The target is a DUF952 domain-containing protein from Actinomycetota. The site in question is made largely of loops, one of them rich in proline, together with residues from neighbouring helices and strands.

Target sequence: MIWHIALKTDWVEAQASRDYRISTRGMTLDEVGYIHCSTTEQIEGVARRFYSDVSELLLLEIDPDLVDADIIEEPPAPGVKELFPHIYGPLPIAAVRSVRQWTKSETGWQLPDQGPENATALSEPFSA

The starting design is a 76-residue helical minibinder: RRRRLTIREVREFRREFAELAERRLREYGSRRPARRLLRILEYAEESGEYDEDFLRAFRANIRIFMMWQGIPEDFQ

Predicted structure:
């Protein structure tokens, strides 16, 4: 399973189009060429680095077998050694296995002890 | 003329961009490479010689580079 950190507004907009096309906050799939994703271990670091100014996020749990586009682990930018999974195409809503609400605590972005799977699930990720 | 880049083309562009940016990082730190890349993009846009998909990819790679280097979007 791979994960994507999403703003709620971006996820809501994806319901109308039936696929999700945001790479990271403020940048679209068409601009970048891929959707930036995270492994379980990378979620907190990305949130702390790029989402310190917000208090609510969604965690999209992605089933890679349901993604038609290639998923490639690679550095996200020059000068960065860490590898992140990138989806080279749109993310179908149907590939999102769960959507979980994640609220920043007083001590910052911290996941429950057993990872993002234990964050508060929203009901179904999408009901058409 | 509008043509969507293939996955191979996107990855090749990212690799070539990374080589350019990493060379500049070693020489100058992060702010100067970003400024240089933005100027190169500006010249390319003004020239009229590059298709829109190429220019979009170049701008996106600069934005991603700046984001990971902690450089704000309004940087000069």
């Amino acid at each position: 399973m791979i994960w994507h950190i999403a703003l709620k507004t971006d996820w809501v907009e994806a319901q109308a189009s039936r696929d999700y096309r945001i790479s990271t906050r403020g940048m679209t799939l068409d601009e970048v060429g891929y959707i930036h994703c995270s492994t379980t271990e990378q979620i907190e670091g990305v949130a702390r680095r790029f989402y310190s100014d917000v208090s609510e996020l969604l965690l999209l749990e992605i089933d890679p077998d349901l993604v038609d586009a290639d998923i490639i682990e690679e550095p996200p930018a020059p000068g960065v050694k860490e590898l992140f999974p990138h989806i080279y195409g749109p993310l179908p809503i149907a590939a999102v296995r769960s959507v979980r609400q994640w609220t920043k605590s007083e001590t910052g972005w911290q996941l429950p002890d057993q990872g993002p799977e234990n964050a508060t699930a929203l009901s179904e990720p999408f009901s058409a | 003329r509008r043509r969507r880049l293939t996955i191979r083309e996107v990855r090749e562009f990212r690799r070539e961009f990374a080589e350019l940016a990493e060379r500049r990082l070693r020489e100058y730190g992060s702010r100067r490479p970003a400024r240089r890349l933005l100027r190169i993009l500006e010249y390319a846009e003004e020239s009229g010689e590059y298709d829109e998909d190429f220019l979009r990819a170049f701008r996106a790679n600069i934005r991603i580079f700046m984001m990971w280097q902690g450089i704000p979007e309004d940087f000069q």

All structures and binding effects described here are computed predictions, not measurements. Each mutant is made from the current lead, the best binder so far, and compared with it.

## Positions 4 and 11

In the binder, loop residue Arg4 forms a salt bridge with target Asp30, while Arg11 in helix 1 lies against target Ile72 and Tyr88. What happens if we change arginine 4 to isoleucine and arginine 11 to leucine?

The mutant is level by the score, so the starting design remains the current lead. Ile4 has no stable contact, Leu11 keeps both partners, and binder Ile7 gains target Asp70. Leucine can apparently stand in for the nonpolar stem of arginine.

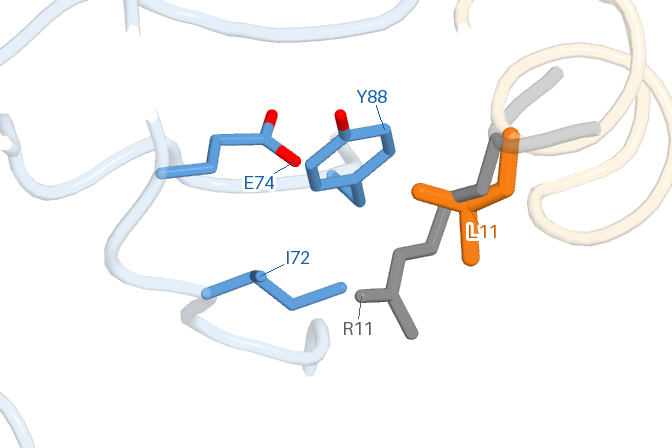
Arginine 11 to leucine, with the old side chain in gray, the new one in orange, and target Ile72, Glu74 and Tyr88 in blue. Dashes in these pictures mark polar contacts in a single prediction; the text follows the consensus of the predictions, so the two can differ.

## Position 10

Binder Val10, in helix 1, rests on target Gly33. What does one more carbon do, in valine 10 to isoleucine?

By the score, very little, and valine stays. Ile10 keeps Gly33 and also reaches target Tyr88, but the added contact brings no evident advantage.

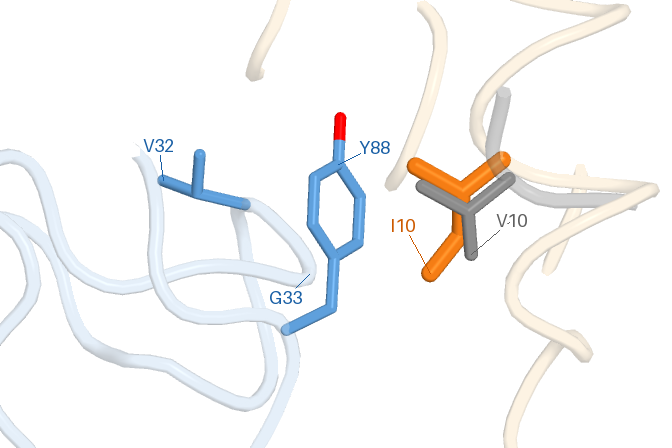
Valine 10 to isoleucine, near target Val32, Gly33 and Tyr88.

## Position 22

Further along helix 1, Glu22 touches target Pro78 and hydrogen-bonds to the backbone of target Gly79. How does glutamate 22 to methionine fare?

It is comparable by the score and is not kept. Met22 lies against both residues, binder Ile7 gains target Asp70, and binder Gln69 loses its hydrogen bond to the Pro78 backbone. Nonpolar contact may offset the lost polar interactions.

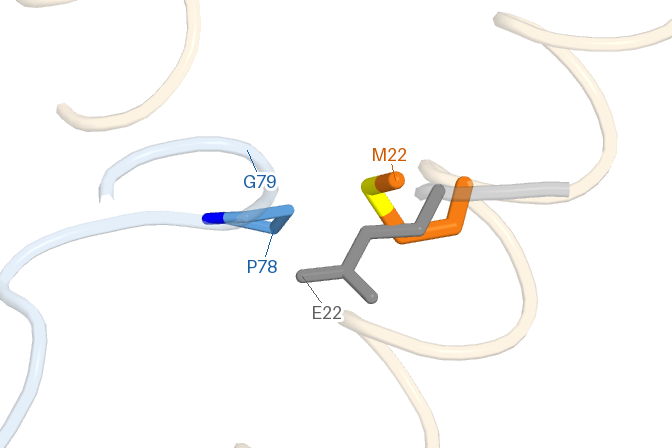
Glutamate 22 to methionine, beside target Pro78 and Gly79.

## Position 68

Trp68, in binder helix 3, sits among target Arg49, Phe50, Pro76, Ala77, Val80 and Phe84, and its backbone hydrogen-bonds to Arg49. What would you expect from tryptophan 68 to isoleucine?

This mutant is inferior by the score, and tryptophan stays. The binder can no longer be placed reliably on the target, so its new contacts are unknown. Isoleucine is probably too small to span the surface that the broad indole ring covers.

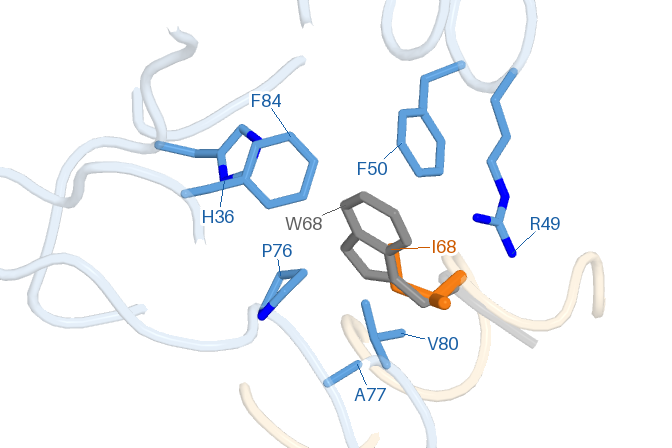
Tryptophan 68 to isoleucine, among target residues including Arg49, Phe50, Pro76, Val80 and Phe84.

## Position 36

Arg36, in binder helix 2, has no lasting contact with the target. Does arginine 36 to leucine make a difference?

The score is essentially unchanged, as is the current lead. Leu36 also finds no steady partner, which may explain why removing the charge matters so little.

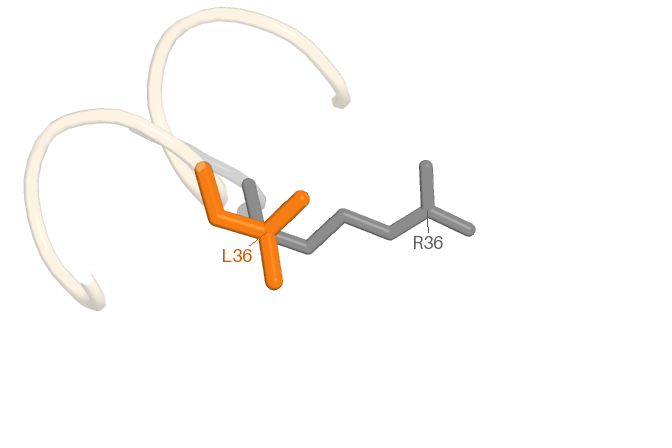
Arginine 36 to leucine, with no target residue close enough to draw.

## Position 10 again

Threonine resembles valine in shape but carries a hydroxyl. Where the binder meets target Gly33, what comes of valine 10 to threonine?

The two designs are on a par by the score, and valine remains. Thr10 touches target Tyr88 in place of Gly33. The position seems to accept several beta-branched side chains, polar or not.

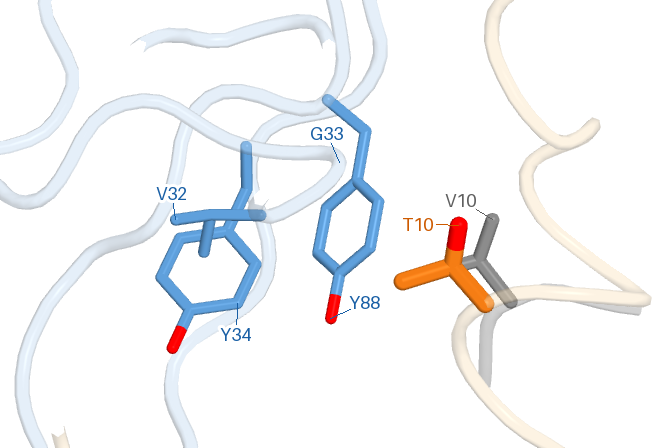
Valine 10 to threonine, with target Val32, Gly33, Tyr34 and Tyr88.

## Position 4

Return to the binder loop, where Arg4 pairs with target Asp30. How does the design respond to arginine 4 to proline, which removes the charge and restricts the backbone?

It comes out about even by the score and is not carried forward. Pro4 makes no stable contact, while binder Arg11 gains a hydrogen bond to target Tyr88. The salt bridge appears dispensable, as those exposed to water often are.

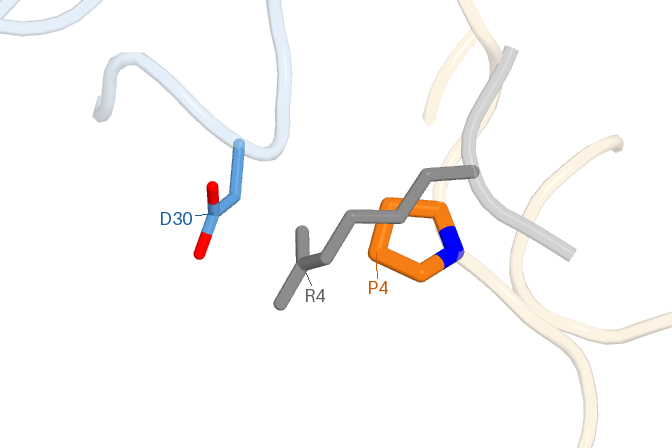
Arginine 4 to proline, near target Asp30.

## Positions 7 and 40

Binder Ile7, in helix 1, leans on target Tyr88, whereas Ile40 in helix 2 has no steady target partner. What follows from isoleucine 7 to valine together with isoleucine 40 to methionine?

The mutant is superior by the score and becomes the current lead, carrying both mutations. Val7 still touches Tyr88, and Met40 has no stable target contact. The contacts do not explain the gain, and neither mutation can be credited alone.

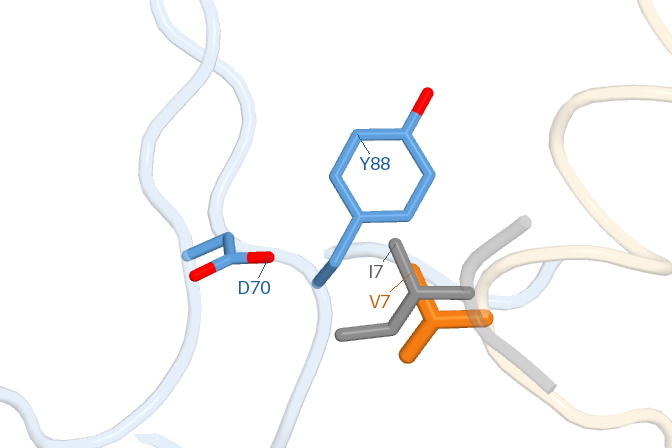
Isoleucine 7 to valine, with target Asp70 and Tyr88.

## Positions 4 and 14

In the current lead, Arg4 pairs with target Asp30 but lies near the like charge of target Arg21. Arg14, in helix 1, has several target partners: it touches Tyr34, forms a salt bridge with Glu74, and hydrogen-bonds to Tyr88 and the backbone of Pro75 and Pro76. What if we change arginine 4 to threonine and arginine 14 to methionine?

By the score the result is inferior, and neither mutation is kept. Thr4 only grazes Asp30, and Met14 retains just Tyr34. Target Tyr88 loses binder Val10 but gains a hydrogen bond from binder Arg11. Since position 4 has tolerated other changes, the lost polar network of Arg14 is the likelier cause, though this pair cannot prove it.

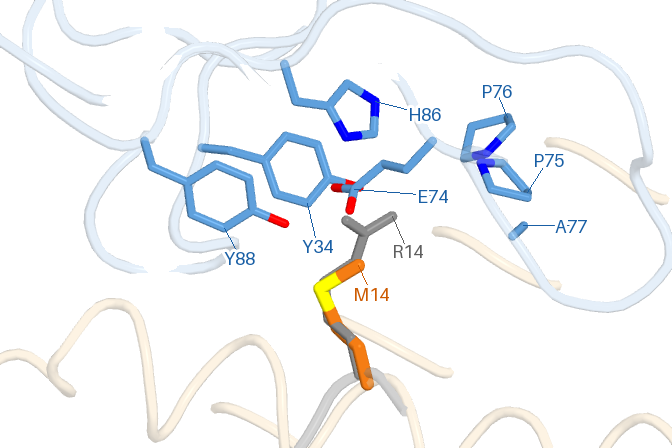
Arginine 14 to methionine, facing target residues including Tyr34, Glu74, Pro75, Pro76 and Tyr88.

## Position 11

Binder Arg11 now forms a salt bridge with target Glu74 while resting on target Ile72 and Tyr88. What is the effect of reversing its charge, with arginine 11 to glutamate?

The reversal is inferior by the score and is dropped. Glu11 scarcely reaches Ile72 and Tyr88, and binder Met67 loses target Thr24. Leucine was tolerated here in an earlier double mutant, so the likely trouble is a negative charge near Glu74 and poorer packing, more than the missing positive charge.

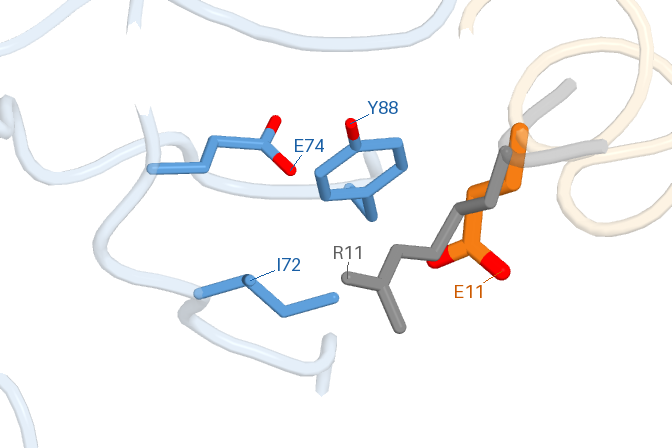
Arginine 11 to glutamate, beside target Ile72, Glu74 and Tyr88.

## Position 14

Binder Arg14 still engages target Tyr34, Glu74, Pro75, Pro76 and Tyr88. How does arginine 14 to leucine do as a single mutation?

It is inferior by the score, so arginine stays. Leu14 holds no stable contact, binder Val10 loses target Gly33 and Tyr88, and binder Met67 loses target Thr24. Neither leucine nor methionine has a side chain that can donate hydrogen bonds, which this cluster of target oxygens probably calls for.

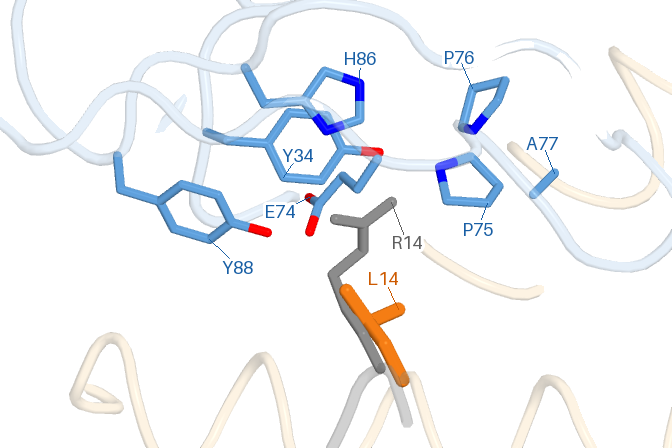
Arginine 14 to leucine, with target residues including Tyr34, Glu74, Pro75, Pro76 and Tyr88.

## Position 57

Ala57, in binder helix 3, only brushes target Glu31. Where does alanine 57 to asparagine take the design?

The mutant is far superior by the score and takes over as the current lead. Asn57 hydrogen-bonds to the backbone of target Glu31 and Val32, although binder Val10, Arg14 and Met67 stop touching target Tyr88, Tyr34 and Thr24, respectively. A longer side chain plausibly closes a gap that alanine leaves, and the hydrogen bonds may contribute.

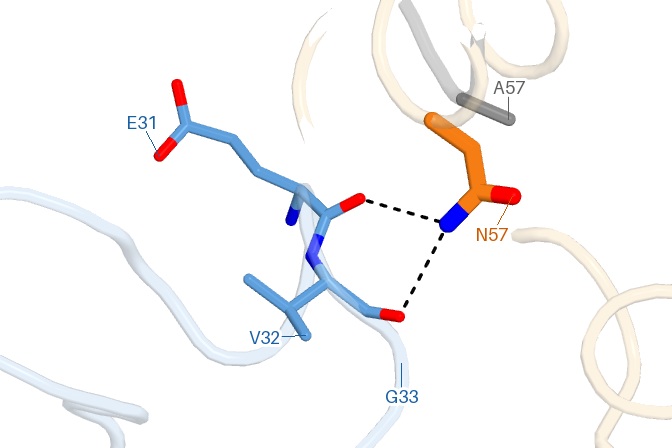
Alanine 57 to asparagine, next to target Glu31, Val32 and Gly33.

## Position 21

Binder Ala21, in helix 1, sits against target Pro78. What happens when alanine 21 to glycine removes its methyl group?

The design is inferior by the score, and alanine is retained. Gly21 hardly meets Pro78, and although binder Leu25 now touches that proline, binder Gln69 loses its hydrogen bond to it. Glycine likely costs both close packing and helix stability.

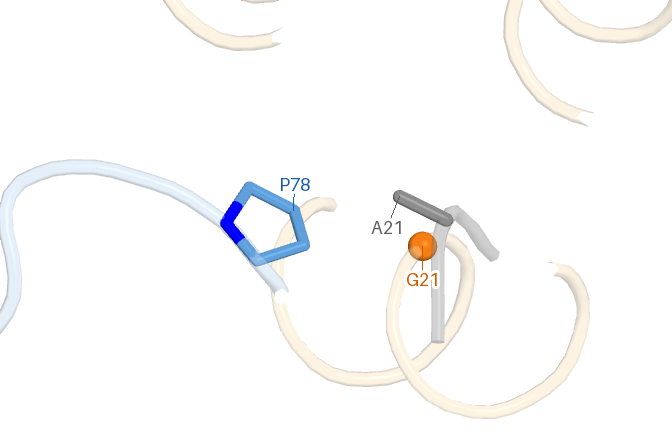
Alanine 21 to glycine, opposite target Pro78.

## Positions 51 and 57

Asp51, in a binder loop, has no steady target contact, while binder Asn57 bonds to the backbone of target Glu31 and Val32. What do you predict for aspartate 51 to glycine combined with asparagine 57 to leucine?

The pair is roughly equal to the current lead by the score and is not adopted. Leu57 only skims Glu31 and Val32. Binder Arg14 gains target Tyr34, binder Ala18 gains target Pro78, and binder Arg4 stops lying against target Asp30. The asparagine's hydrogen bonds therefore seem not to be essential. Size beyond alanine may be what counts, or Gly51 may compensate.

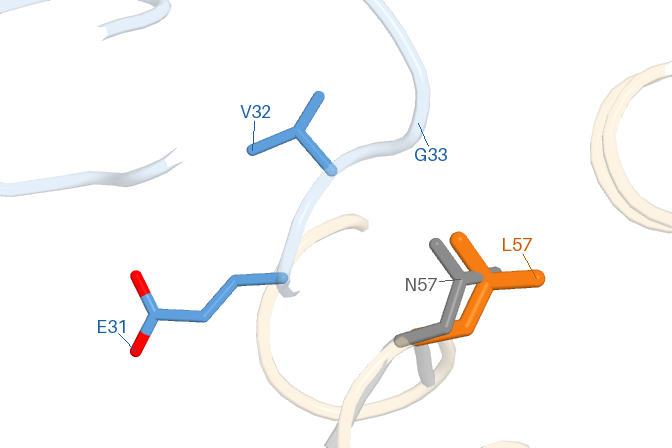
Asparagine 57 to leucine, near target Glu31, Val32 and Gly33.

## Position 21 again

Consider a long, charged side chain where binder Ala21 meets target Pro78. How does alanine 21 to lysine compare?

It is far inferior by the score and is discarded. Lys21 still touches Pro78, and the only listed loss is the packing of binder Arg4 against target Asp30, so the contacts explain little. Lysine may crowd this close approach or put a charge where water cannot easily reach it.

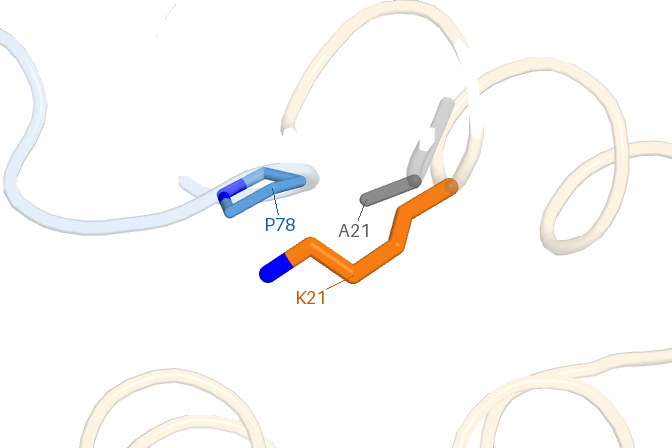
Alanine 21 to lysine, beside target Pro78.

## Position 67

Met67, in binder helix 3, contacts target Met27 and Phe50. What does an aromatic ring do here, in methionine 67 to tyrosine?

The score barely moves, and methionine stays. Tyr67 keeps Phe50 but gives up Met27. Contact between the two rings may make up for that loss.

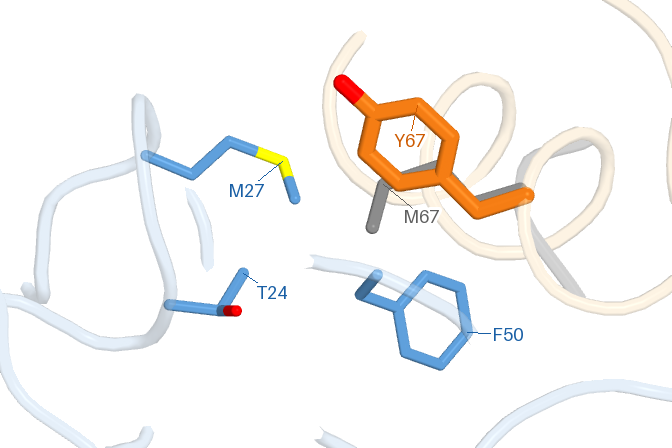
Methionine 67 to tyrosine, with target Thr24, Met27 and Phe50.

## Position 41

Leu41 belongs to binder helix 2 and has no stable target contact. What should we expect of leucine 41 to tyrosine?

Superior by the score, this mutant becomes the current lead. Tyr41 has no steady target partner either, but binder Ala18 gains target Pro78, and binder Arg4 loses its packing against target Asp30. The effect is presumably indirect, perhaps through how the binder's helices settle together.

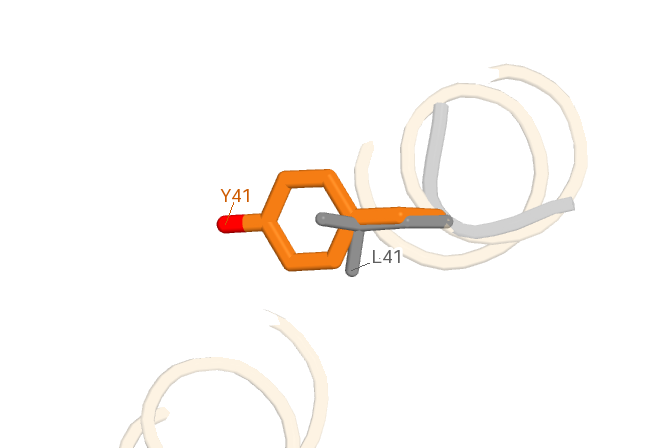
Leucine 41 to tyrosine, with no target residue near enough to show.

## Position 21 with Tyr41 present

Binder Ala21 still rests on target Pro78. Does alanine 21 to glycine behave any differently in this current lead?

This time it is far inferior by the score, and alanine again stays. Gly21 makes only glancing contact with Pro78, which gains binder Leu25 but loses binder Ala18. Binder Arg14 picks up target Tyr34, while binder Arg11 loses its salt bridge to target Glu74 and its hydrogen bond to target Tyr88. Such distant changes suggest that glycine disturbs the seating of helix 1 as a whole.

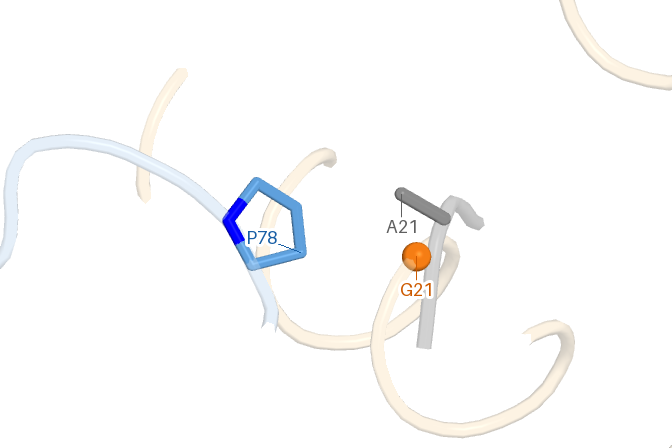
Alanine 21 to glycine, shown with target Pro78.

## Positions 10 and 53

Binder Val10 touches target Gly33, and Asp53 in helix 3 has no lasting target contact. What results from valine 10 to isoleucine along with aspartate 53 to glutamate?

The mutant is about level by the score, and the current lead stands. Ile10 keeps Gly33, and Glu53 finds no stable partner. Both mutations are conservative and seem to leave the interface much as it is.

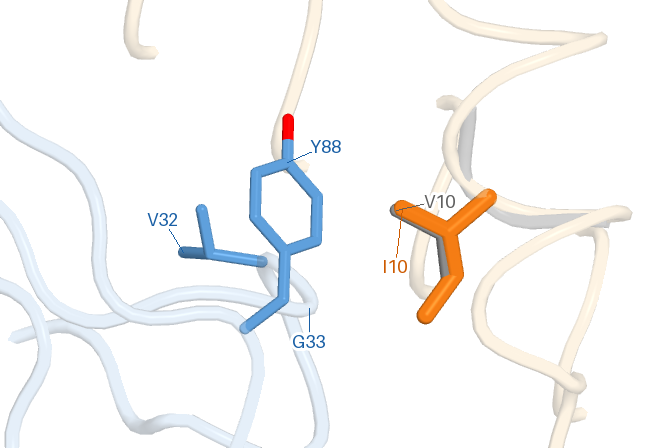
Valine 10 to isoleucine, alongside target Val32, Gly33 and Tyr88.

## What does this target want?

The best design is far superior to the start by the score, and its interface is predicted with confidence. It carries isoleucine 7 to valine, isoleucine 40 to methionine, leucine 41 to tyrosine and alanine 57 to asparagine.

Final sequence: RRRRLTVREVREFRREFAELAERRLREYGSRRPARRLLRMYEYAEESGEYDEDFLRNFRANIRIFMMWQGIPEDFQ

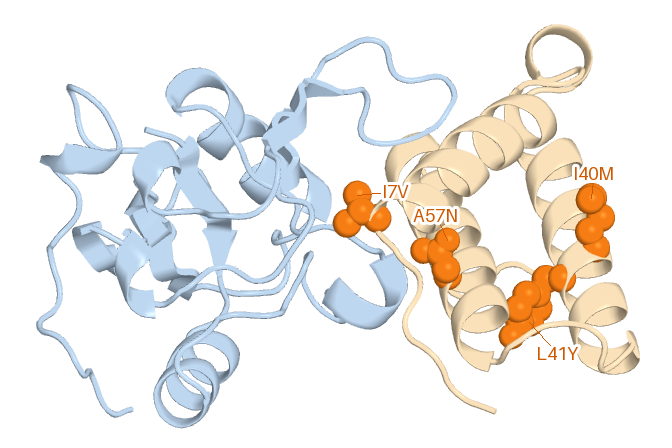
The whole final complex, with the target in pale blue, the binder in pale orange, and the side chains that differ from the start as orange spheres.

The predictions favor a binder that meets the target with helices 1 and 3. On helix 3, they favor the large ring of Trp68 among target Phe50, Pro76, Val80 and Phe84, with nonpolar neighbours covering target Met27 and Val32. At binder position 57 they prefer asparagine to alanine, probably for its reach toward target Glu31 and Val32, although leucine does about as well when accompanied by Gly51.

On helix 1, they favor arginine at position 14 for target Glu74 and the nearby backbone, a side chain with a nonpolar stretch and no negative charge at position 11, and a small, helix-forming alanine at position 21 against target Pro78. They also favor Tyr41, which has no steady target contact, and Val7 with Met40 as a pair. Binder positions 4, 10, 22, 36 and 67 accept substitutions with little predicted effect.

The changes to avoid, by these predictions, are shrinking binder Trp68 to an aliphatic residue, making position 14 nonpolar, putting an acid at position 11, and placing either glycine or a long, charged side chain at position 21.